Antibody Fv mutations against the Escherichia coli nitrite reductase (NADH) small subunit

Target sequence: MSQWKDICKIDDILPETGVCALLGDEQVAIFRPYHSDQVFAISNIDPFFESSVLSRGLIAEHQGELWVASPLKKQRFRLSDGLCMEDEQFSVKHYEARVKDGVVQLRG

Starting Fv, with heavy and light chains each numbered sequentially: VH: EVQLVESGGGLVQPGGSLRLSCAASGFTLDNDVMNWVRQAPGKGLEWVSWINRSDEFKYYADSVKGRFTISRDNAKNSLSLQMNSLRDEDTAVYYCARLNSRRGNYDKGVWGQGTTVTVSS VL: DIQMTQSPSSVSASVGDRVTITCRASQGIDDKLAWYQQKPGKAPKFLIYAADKLQSGVPSRFSGSGSGTDFTLTISSLQPEDFATYYCLQLMSGPLTFGGGTKVEIK

Modelled complex:
Amino acid sequence: MSQWKDICKIDDILPETGVCALLGDEQVAIFRPYHSDQVFAISNIDPFFESSVLSRGLIAEHQGELWVASPLKKQRFRLSDGLCMEDEQFSVKHYEARVKDGVVQLRG
Amino acid sequence: EVQLVESGGGLVQPGGSLRLSCAASGFTLDNDVMNWVRQAPGKGLEWVSWINRSDEFKYYADSVKGRFTISRDNAKNSLSLQMNSLRDEDTAVYYCARLNSRRGNYDKGVWGQGTTVTVSS
Amino acid sequence: DIQMTQSPSSVSASVGDRVTITCRASQGIDDKLAWYQQKPGKAPKFLIYAADKLQSGVPSRFSGSGSGTDFTLTISSLQPEDFATYYCLQLMSGPLTFGGGTKVEIK
């Protein structure tokens, strides 16, 4: 069973943005879509180009769910589970994310 | 050179189990969507299952759902298909394959040579 | 599920002939279609991806076209090594589905 790992302070992530962090050797995009402590984590790797860019993507709401559009070709990844809208086979890894005592924690 | 080699086929009785393996060389499986495809004697191709690079996303054909399990072993650079509760209609040549070439870098698709599973009394 | 209807089921042709094989999807699949060639006793071989893009090493006499629901594989001048069975595959959504195959036979 994976353990929660401290990553950064919630104040290190501006609302409506994302950042990239390391969880071991994995590059993880952490998104803070609202002015709250709600955070989401998915792989930072765009699976179509194998490039670490998703944290730089545009966050958007579609049918009540949050997605990030990759800056490369705009494929969209659901923040709650990593599903790729345009191609389910290219969905990305999702990580459990929470804020505890002002600290963003990941569990993979 | 990119290669896929299947193994683990054989003769098994109905209700039995078998584990197929697919060894990759020339590329790392953990970066690709991988598939199992089968072909019954004299029949066309039938897709069986895929697993994506994250291992969180797997999909199965209805004919095998609940009986077959696809998995990946990154340490061995191999793909596996655990087949339980085998039936006569599971008799086929089983191929592992990379079927999707939609990456922006246009990676080549590749098929293994196949391994034969025969389910017979 | 998306059904793929491939036609014809077989065609007899001579070396040098133009051969056309079609696949129709039961619903839109954009360009998420591939074509494969299979000779008896052999594994399938990748020909076309994304409906119209040639896999590296595939001769230019092979071409693919179409989008949405209607797709075509064309062999512009049939060669002896092209006598085989051809399959289309939709990659839009699970379960992935092959066409029924088209056997290209010598006349």
């Amino acid at each position: 069973m994976s353990q929660w790992k401290d990553i950064c302070k919630i104040d290190d992530i501006l609302p409506e943005t994302g950042v990239c962090a390391l969880l071991g050797d994995e590059q993880v995009a952490i998104f803070r879509p609202y002015h709250s402590d709600q955070v989401f984590a998915i792989s930072n790797i765009d699976p179509f180009f194998e490039s670490s860019v998703l944290s730089r993507g545009l966050i958007a709401e579609h049918q009540g769910e949050l997605w990030v559009a990759s800056p490369l070709k705009k494929q969209r990844f659901r923040l709650s589970d990593g599903l790729c809208m345009e191609d389910e086979q290219f969905s990305v890894k999702h990580y459990e994310a929470r804020v505890k005592d002002g600290v963003v924690q990941l569990r993979g | 050179e990119v290669q896929l080699v299947e193994s683990g086929g054989g003769l098994v009785q109905p209700g039995g189990s078998l584990r197929l393996s697919c060894a990759a060389s020339g590329f790392t499986l953990d970066n690709d969507v991988m598939n199992w495809v089968r072909q019954a004697p004299g029949k066309g191709l039938e897709w069986v299952s895929w697993i994506n690079r994250s291992d969180e996303f797997k999909y199965y054909a209805d004919s095998v759902k609940g009986r077959f399990t696809i998995s990946r072993d990154n340490a061995k650079n191999s793909l596996s298909l655990q087949m339980n509760s085998l039936r006569d209609e599971d008799t086929a040549v089983y191929y592992c394959a990379r079927l999707n070439s939609r990456r922006g870098n246009y990676d080549k698709g590749v098929w293994g040579q196949g391994t034969t599973v025969t389910v017979s009394s | 599920d998306i059904q793929m209807t491939q036609s014809p089921s077989s065609v007899s042709a001579s070396v040098g002939d133009r051969v056309t094989i079609t696949c129709r999807a039961s619903q839109g699949i954009d360009d998420k279609l591939a074509w494969y060639q299979q000779k008896p006793g052999k594994a399938p071989k990748f020909l076309i991806y994304a409906a119209d893009k040639l896999q590296s090493g595939v001769p230019s006499r092979f071409s693919g076209s179409g989008s949405g629901t209607d797709f075509t594989l064309t062999i512009s001048s049939l060669q002896p090594e092209d006598f085989a069975t051809y399959y289309c595959l939709q990659l839009m959504s699970g379960p992935l589905t092959f066409g029924g195959g088209t056997k290209v036979e010598i006349k």

All structures and binding effects here are computed predictions, not experimental measurements.

1. N to S at heavy position 52 (CDR-H2), together with R to E at heavy position 102 (CDR-H3), ranks lower than the starting design. At the start, heavy N52 hydrogen-bonds to the backbone of target S91, and heavy R102 rests against target F90. The candidate cannot be placed reliably on the target. Serine's shorter reach or the charge reversal could be responsible, but the two are not separated.

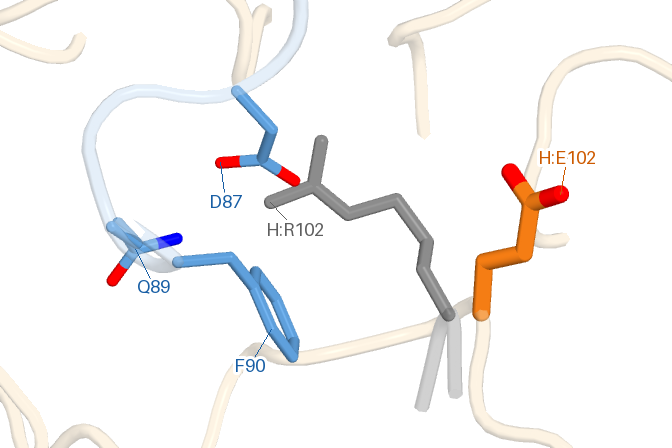
R to E at heavy position 102 near target D87, Q89 and F90, with the old side chain gray, the new one orange and target residues blue. Throughout, dashed lines are the polar contacts of just the one model drawn; the description keeps to bonds found in a majority of the models.

2. N to H at heavy position 52 gives a predicted loss against the start. No dependable pose emerges to show what histidine does. With serine also part of a lower-ranked candidate, a reasonable inference is that asparagine's small amide has the length and geometry to meet the backbone of target S91.

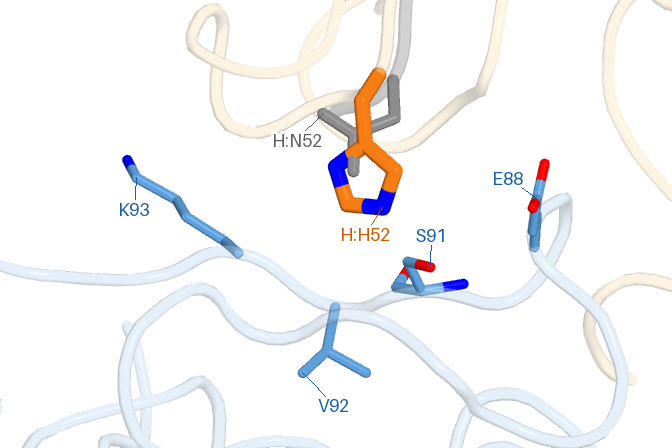
N to H at heavy position 52 near target E88, S91, V92 and K93, with the old binder overlaid on the new pose.

3. F to K at heavy position 57 (CDR-H2) is disfavored by the calculation. Heavy F57 lies against target G82, L83 and S91, whereas the lysine candidate's placement is uncertain. A flexible, charged chain is probably a poor substitute for a flat ring over this uncharged patch.

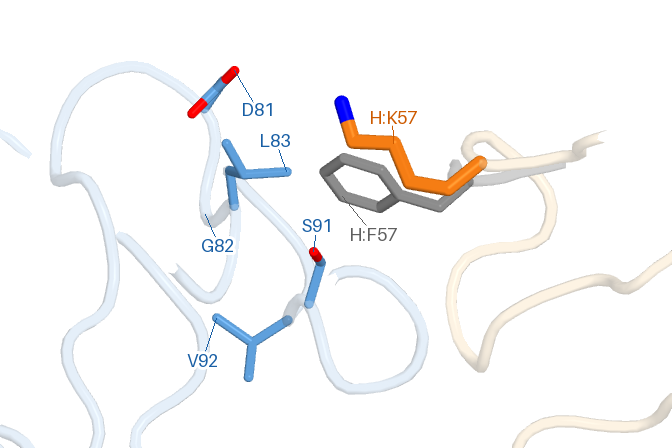
F to K at heavy position 57, with target D81, G82, L83, S91 and V92.

4. E to Y at heavy position 56 (CDR-H2) ranks lower, leaving the start as the current lead. Heavy E56 contacts target K93 and H94 and hydrogen-bonds to the H94 backbone. Removing the carboxylate may cost that bond, though the new pose is too uncertain to confirm it.

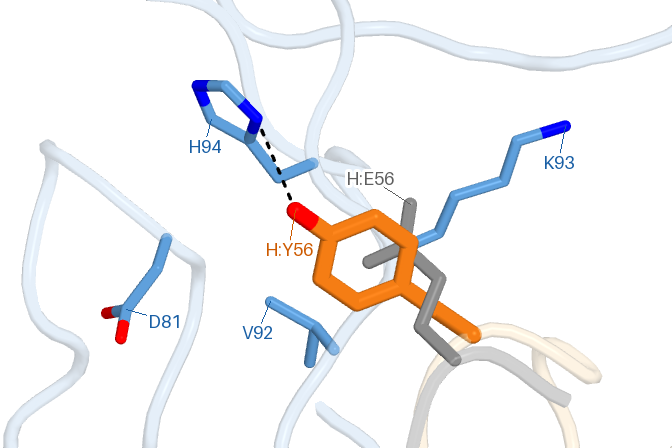
E to Y at heavy position 56, with target D81, V92, K93 and H94.

5. F to W at heavy position 57, with S to T at heavy position 101 (CDR-H3), gives a predicted gain and becomes the current lead. Heavy W57 keeps the contacts with target G82, L83 and S91, extends to D81 and hydrogen-bonds to the V92 backbone. Its indole offers a broader face and an NH donor that phenylalanine lacks. Nearby, heavy N52 adds a bond to the target Q89 backbone, while heavy E56 stops packing against target H94. Heavy position 101 has no persistent contact before or after, so tryptophan is the likelier contributor, although this pair does not isolate it.

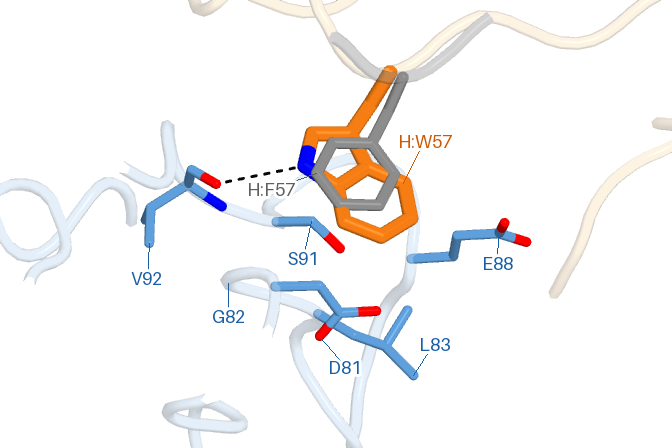
F to W at heavy position 57, with target D81, G82, L83, E88, S91 and V92.

6. G to Y at heavy position 104 (CDR-H3) is favored by the calculation and joins the current lead. Where glycine has no lasting contact, tyrosine lies against target F48, F49 and K73 and hydrogen-bonds to Q75. Heavy N31 also comes into contact with target E50. The gain plausibly comes from covering an unused patch, where two phenyl rings and the hydrocarbon stem of a lysine suit an aromatic partner.

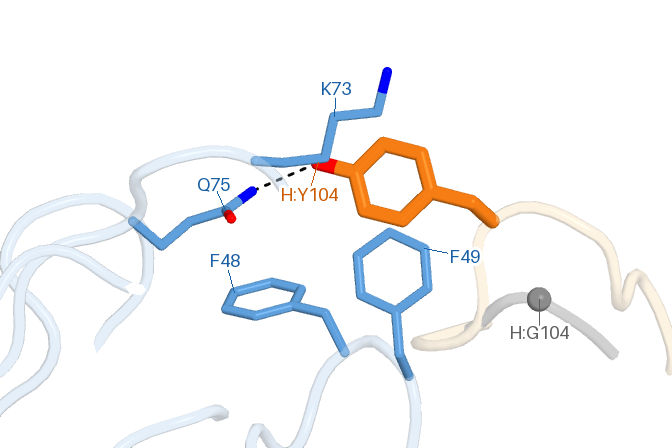
G to Y at heavy position 104, with target F48, F49, K73 and Q75.

7. V to P at heavy position 33 (CDR-H1), with W to F at heavy position 57, produces a large predicted loss. Heavy P33 retains valine's contact with target Q89 and adds F90, but heavy F57 gives up target D81 and the V92 backbone bond. Among other shifts, heavy N35 gains a hydrogen bond to target Q89, while heavy N52 loses its bond to that residue's backbone. The missing backbone bonds may outweigh the additions, and proline may also strain the loop.

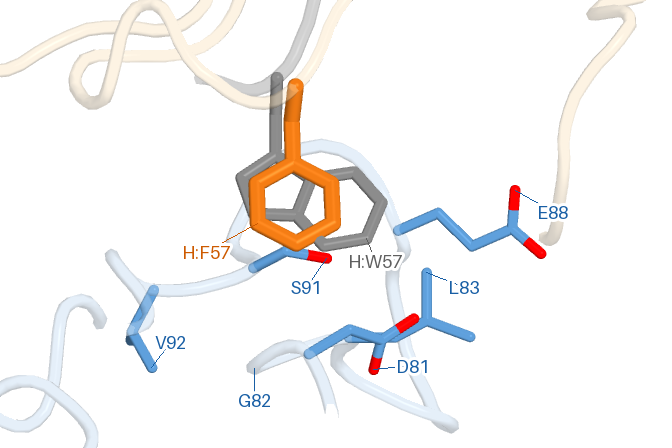
W to F at heavy position 57, with target D81, G82, L83, E88, S91 and V92.

8. V to N at heavy position 33, with N to Q at heavy position 100 (CDR-H3), ranks below the current lead. Heavy N33 stays against target Q89 and bonds to its backbone, while heavy N52 loses its own bond there. Heavy N100 packs against target F90, but the longer glutamine finds no stable partner, and heavy T101 meets that ring instead. These exchanges apparently fail to replace what is lost, and either mutation could be at fault.

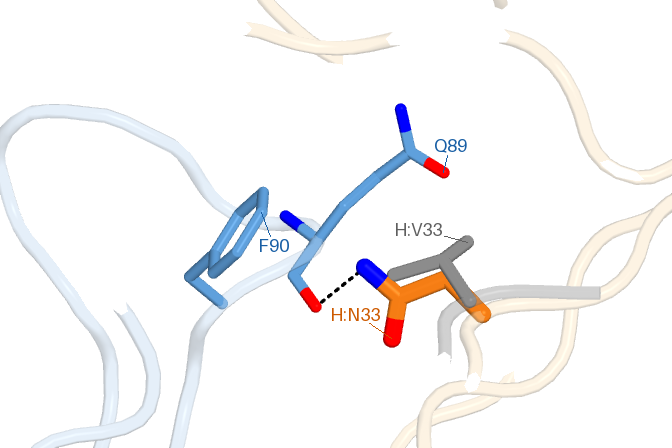
V to N at heavy position 33, with target Q89 and F90.

9. W to P at heavy position 57 is strongly disfavored, and the calculation finds no trustworthy pose. Proline has neither the broad face that covers target D81, G82, L83 and S91 nor a donor for the V92 backbone. Its restricted backbone angles could also distort CDR-H2.

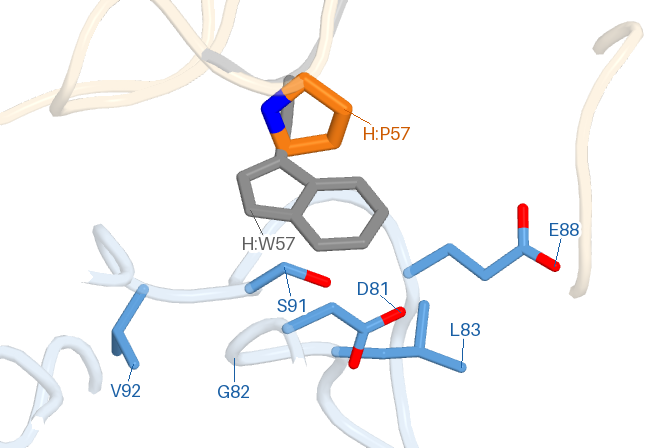
W to P at heavy position 57, with target D81, G82, L83, E88, S91 and V92.

10. This candidate combines V to N at heavy position 33, R to P at heavy position 103 (CDR-H3) and Y to F at heavy position 104, and it ranks far lower. Heavy N33 again bonds to the target Q89 backbone in place of heavy N52. Proline removes the salt bridge from heavy R103 to target E50 and makes no steady contact itself. Heavy F104 keeps target F49 and K73 but loses F48 and, lacking a hydroxyl, the bond to Q75. With three areas disturbed together, the loss cannot be assigned to one.

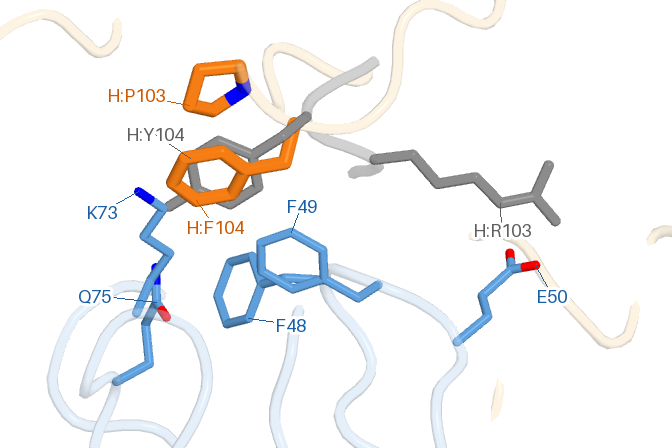
Y to F at heavy position 104 and R to P at heavy position 103, with target F48, F49, E50, K73 and Q75.

11. V to N at heavy position 33, on its own, gives a predicted loss. Asparagine preserves the packing against target Q89 and adds a backbone hydrogen bond, yet heavy N52 loses its bond to that backbone, as in the other heavy N33 candidates. New contacts elsewhere, including heavy R102 with target F48, do not compensate. Valine may be preferred because it supplies nonpolar packing without upsetting a neighbor's hydrogen bond.

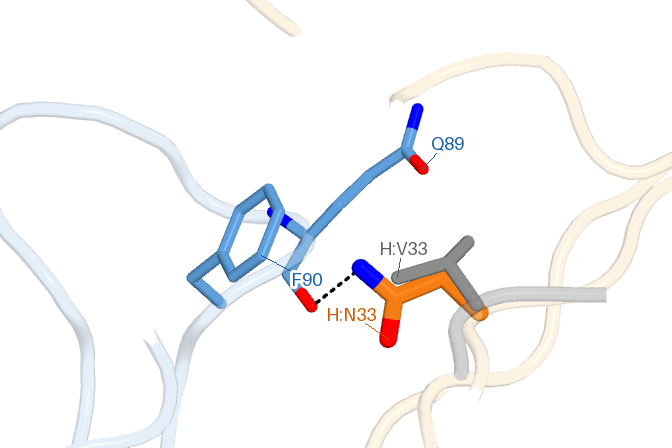
V to N at heavy position 33, beside target Q89 and F90.

12. E to W at heavy position 56 is disfavored relative to the current lead. Tryptophan still leans on target K93 but makes no bond to the H94 backbone, and heavy S54 loses contact with target K93. Heavy R53 and N100 pick up packing against target P47 and Q89, respectively. Taken with the tyrosine result, this suggests that an acidic hydrogen-bond acceptor serves better here than aromatic bulk.

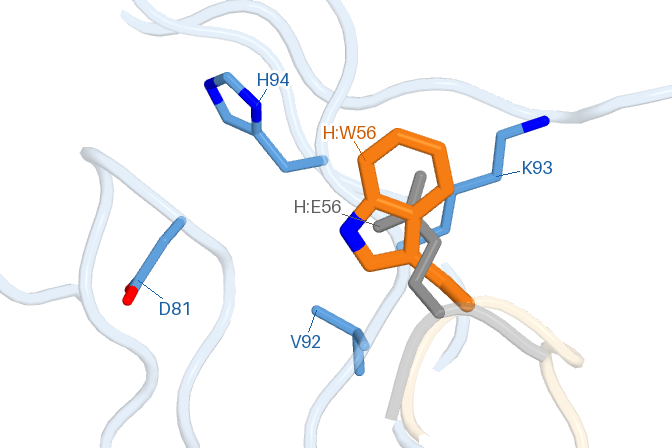
E to W at heavy position 56, with target D81, V92, K93 and H94.

13. W to N at heavy position 50 (CDR-H2) brings a large predicted loss. Heavy W50 provides a broad surface for target E88 and Q89, and the candidate has no reliable bound arrangement. Although both target residues are polar, their side chains have methylene groups that can rest on an indole, and a small amide probably cannot provide that support.

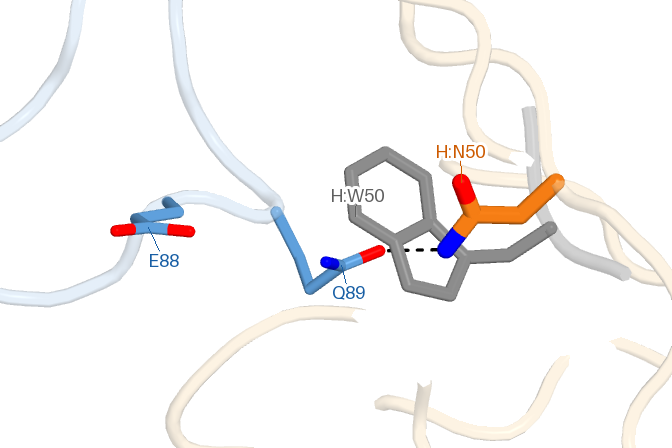
W to N at heavy position 50, with target E88 and Q89.

14. E to Y at heavy position 56, with W to Y at heavy position 57, ranks far below the current lead. Heavy Y56 touches target K93 and H94 without glutamate's backbone bond. Heavy Y57 bonds to the backbone of target D81 instead of V92 and packs against S91 and V92, leaving G82 and L83. Heavy W50 also loses target E88. Tyrosine seems to reproduce neither original fit, though each mutation's share of the loss is unknown.

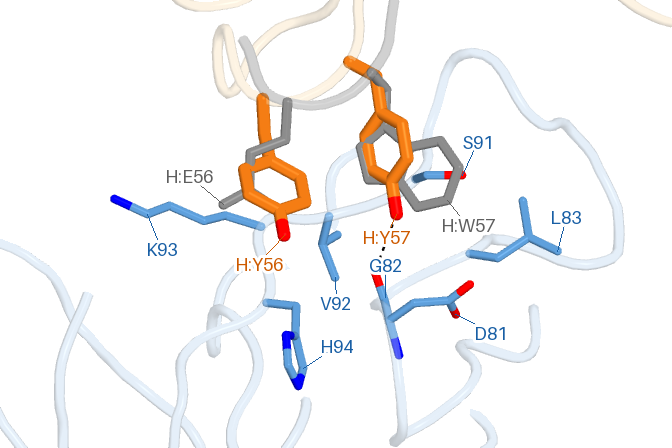
W to Y at heavy position 57 and E to Y at heavy position 56, with target D81, G82, L83 and S91 through H94.

15. N to K at heavy position 31 (CDR-H1), R to Q at heavy position 53 (CDR-H2) and R to P at heavy position 103 together rank higher, and all three enter the current lead. Heavy K31 keeps asparagine's contact with target E50 and brings a positive charge near it. Both arginines give up salt bridges to target E50: heavy Q53 instead bonds to the target S91 backbone, and heavy P103 only grazes target F48. The added backbone bond, less crowding of positive charge or a stiffer CDR-H3 could each help, but none is tested alone.

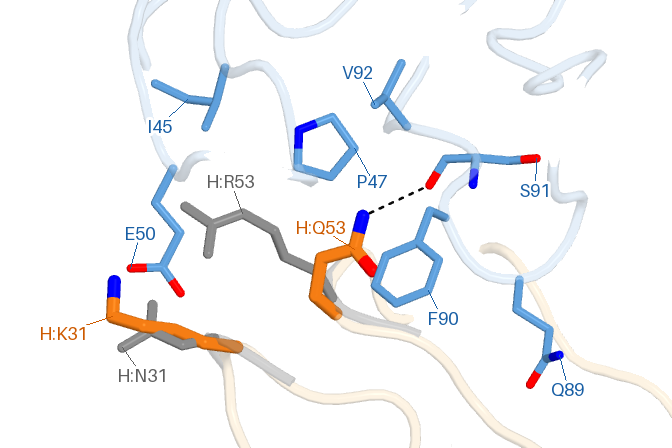
R to Q at heavy position 53 and N to K at heavy position 31, with target I45, P47, E50 and Q89 through V92.

16. W to F at heavy position 57, as a single mutation, is strongly disfavored by the calculation. The resulting pose is too uncertain for its contacts to be read. This comparison does isolate the preference for tryptophan, supporting the inference that its reach to target D81 and its bond to the V92 backbone matter beyond aromatic character alone.

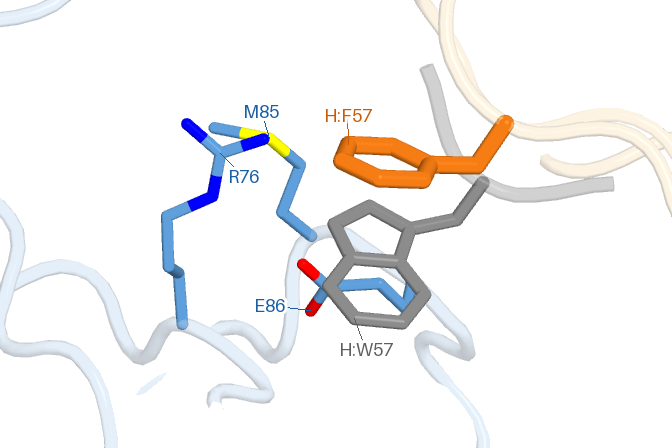
W to F at heavy position 57, with target R76, M85 and E86 and the old binder overlaid on the new pose.

17. W to F at heavy position 57, paired with K to P at heavy position 108 (CDR-H3), ranks lower than the current lead. Heavy F57 covers target G82, L83 and S91 but lacks the D81 contact and V92 bond. Heavy position 108 has no sustained target contact as either residue. Elsewhere, heavy P103 meets target F90 and light K32 forms a salt bridge with target D87. The loss is smaller than with phenylalanine alone, so the new proline may compensate indirectly through loop shape.

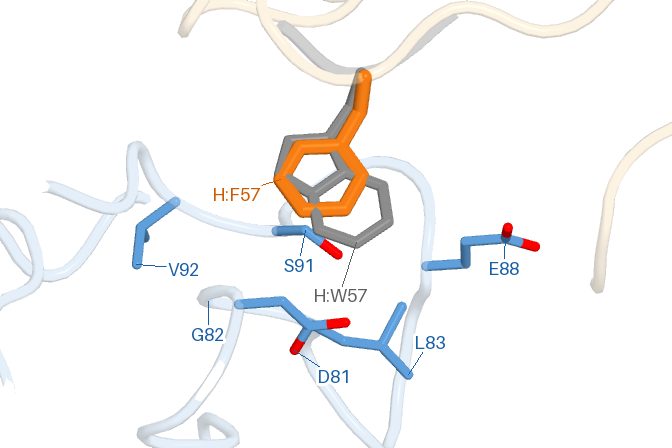
W to F at heavy position 57, beside target D81, G82, L83, E88, S91 and V92.

18. L to Q at light position 96 (CDR-L3) leaves the ranking essentially unchanged and is not kept. Leucine packs against target Q89, whereas glutamine only brushes it. The backbone of light L91 loses its hydrogen bond to target Q89, heavy N100 gains packing there, and heavy W57 trades target G82 for E88. Heavy D32 also approaches the like-charged target E50. The contacts do not clearly explain why these changes balance.

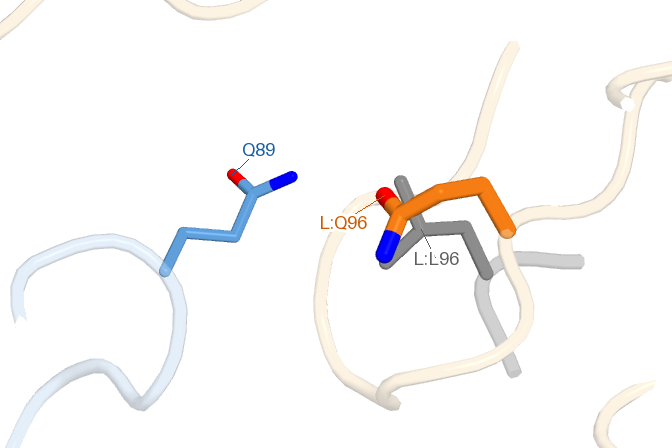
L to Q at light position 96, with target Q89.

19. S to E at light position 93 (CDR-L3) ranks about level with the current lead, which stays in place. Serine makes only glancing contact with target E88, and glutamate has no consistent partner, as might be expected at the interface edge. Light K32 gains a bond to the target E86 backbone and a salt bridge with target D87, and heavy N105 bonds to the target F48 backbone. These additions bring no clear predicted gain.

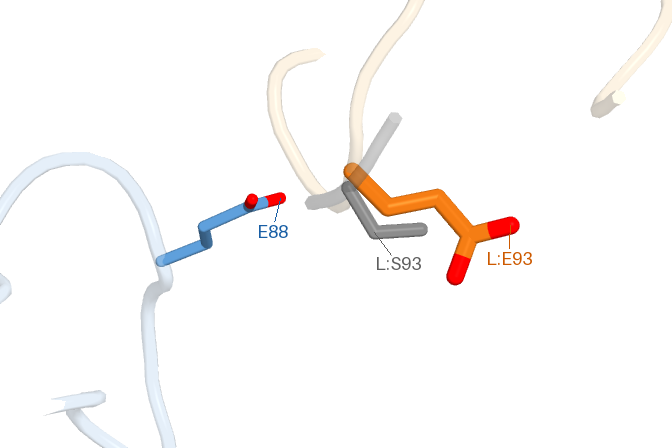
S to E at light position 93, with target E88.

The best design overall is candidate 15, which ranks far higher than the start and has an interface predicted with moderate confidence. It carries N to K at position 31, R to Q at 53, F to W at 57, S to T at 101, R to P at 103 and G to Y at 104, all in the heavy chain.

Final Fv: VH: EVQLVESGGGLVQPGGSLRLSCAASGFTLDKDVMNWVRQAPGKGLEWVSWINQSDEWKYYADSVKGRFTISRDNAKNSLSLQMNSLRDEDTAVYYCARLNTRPYNYDKGVWGQGTTVTVSS VL: DIQMTQSPSSVSASVGDRVTITCRASQGIDDKLAWYQQKPGKAPKFLIYAADKLQSGVPSRFSGSGSGTDFTLTISSLQPEDFATYYCLQLMSGPLTFGGGTKVEIK

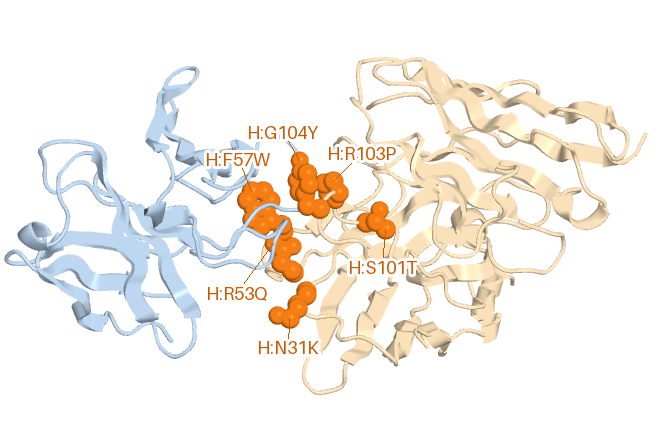
The whole final complex, with the target pale blue, the binder pale orange and side chains that differ from the start shown as orange spheres.

Against this target, the predictions favor large aromatic side chains at three heavy positions. Heavy W50 supports target E88 and Q89. Heavy W57 covers target D81 through L83 and S91 while donating a hydrogen bond to the V92 backbone. Heavy Y104 covers target F48, F49 and K73; its bond to Q75 is absent from the final model, so the case for the ring is firmer than that for the hydroxyl.

Around these rings, the predictions favor polar CDR-H2 side chains that meet the target's exposed backbone: heavy N52 at target Q89 and S91, heavy E56 at target H94 and, with less direct evidence, heavy Q53 at target S91. Compact, nonpolar heavy V33 and the short amide of heavy N100 fit against target Q89 and F90. Target E50 retains positive partners in heavy K31 and R102, the latter forming a salt bridge in the final model.

The calculation disfavors replacing either tryptophan with the smaller residues tried, an aromatic at heavy 56, histidine at heavy 52 and asparagine at heavy 33, whose new hydrogen bond comes at the expense of an existing one. Light positions 93 and 96 tolerate the polar mutations tried, with no predicted benefit.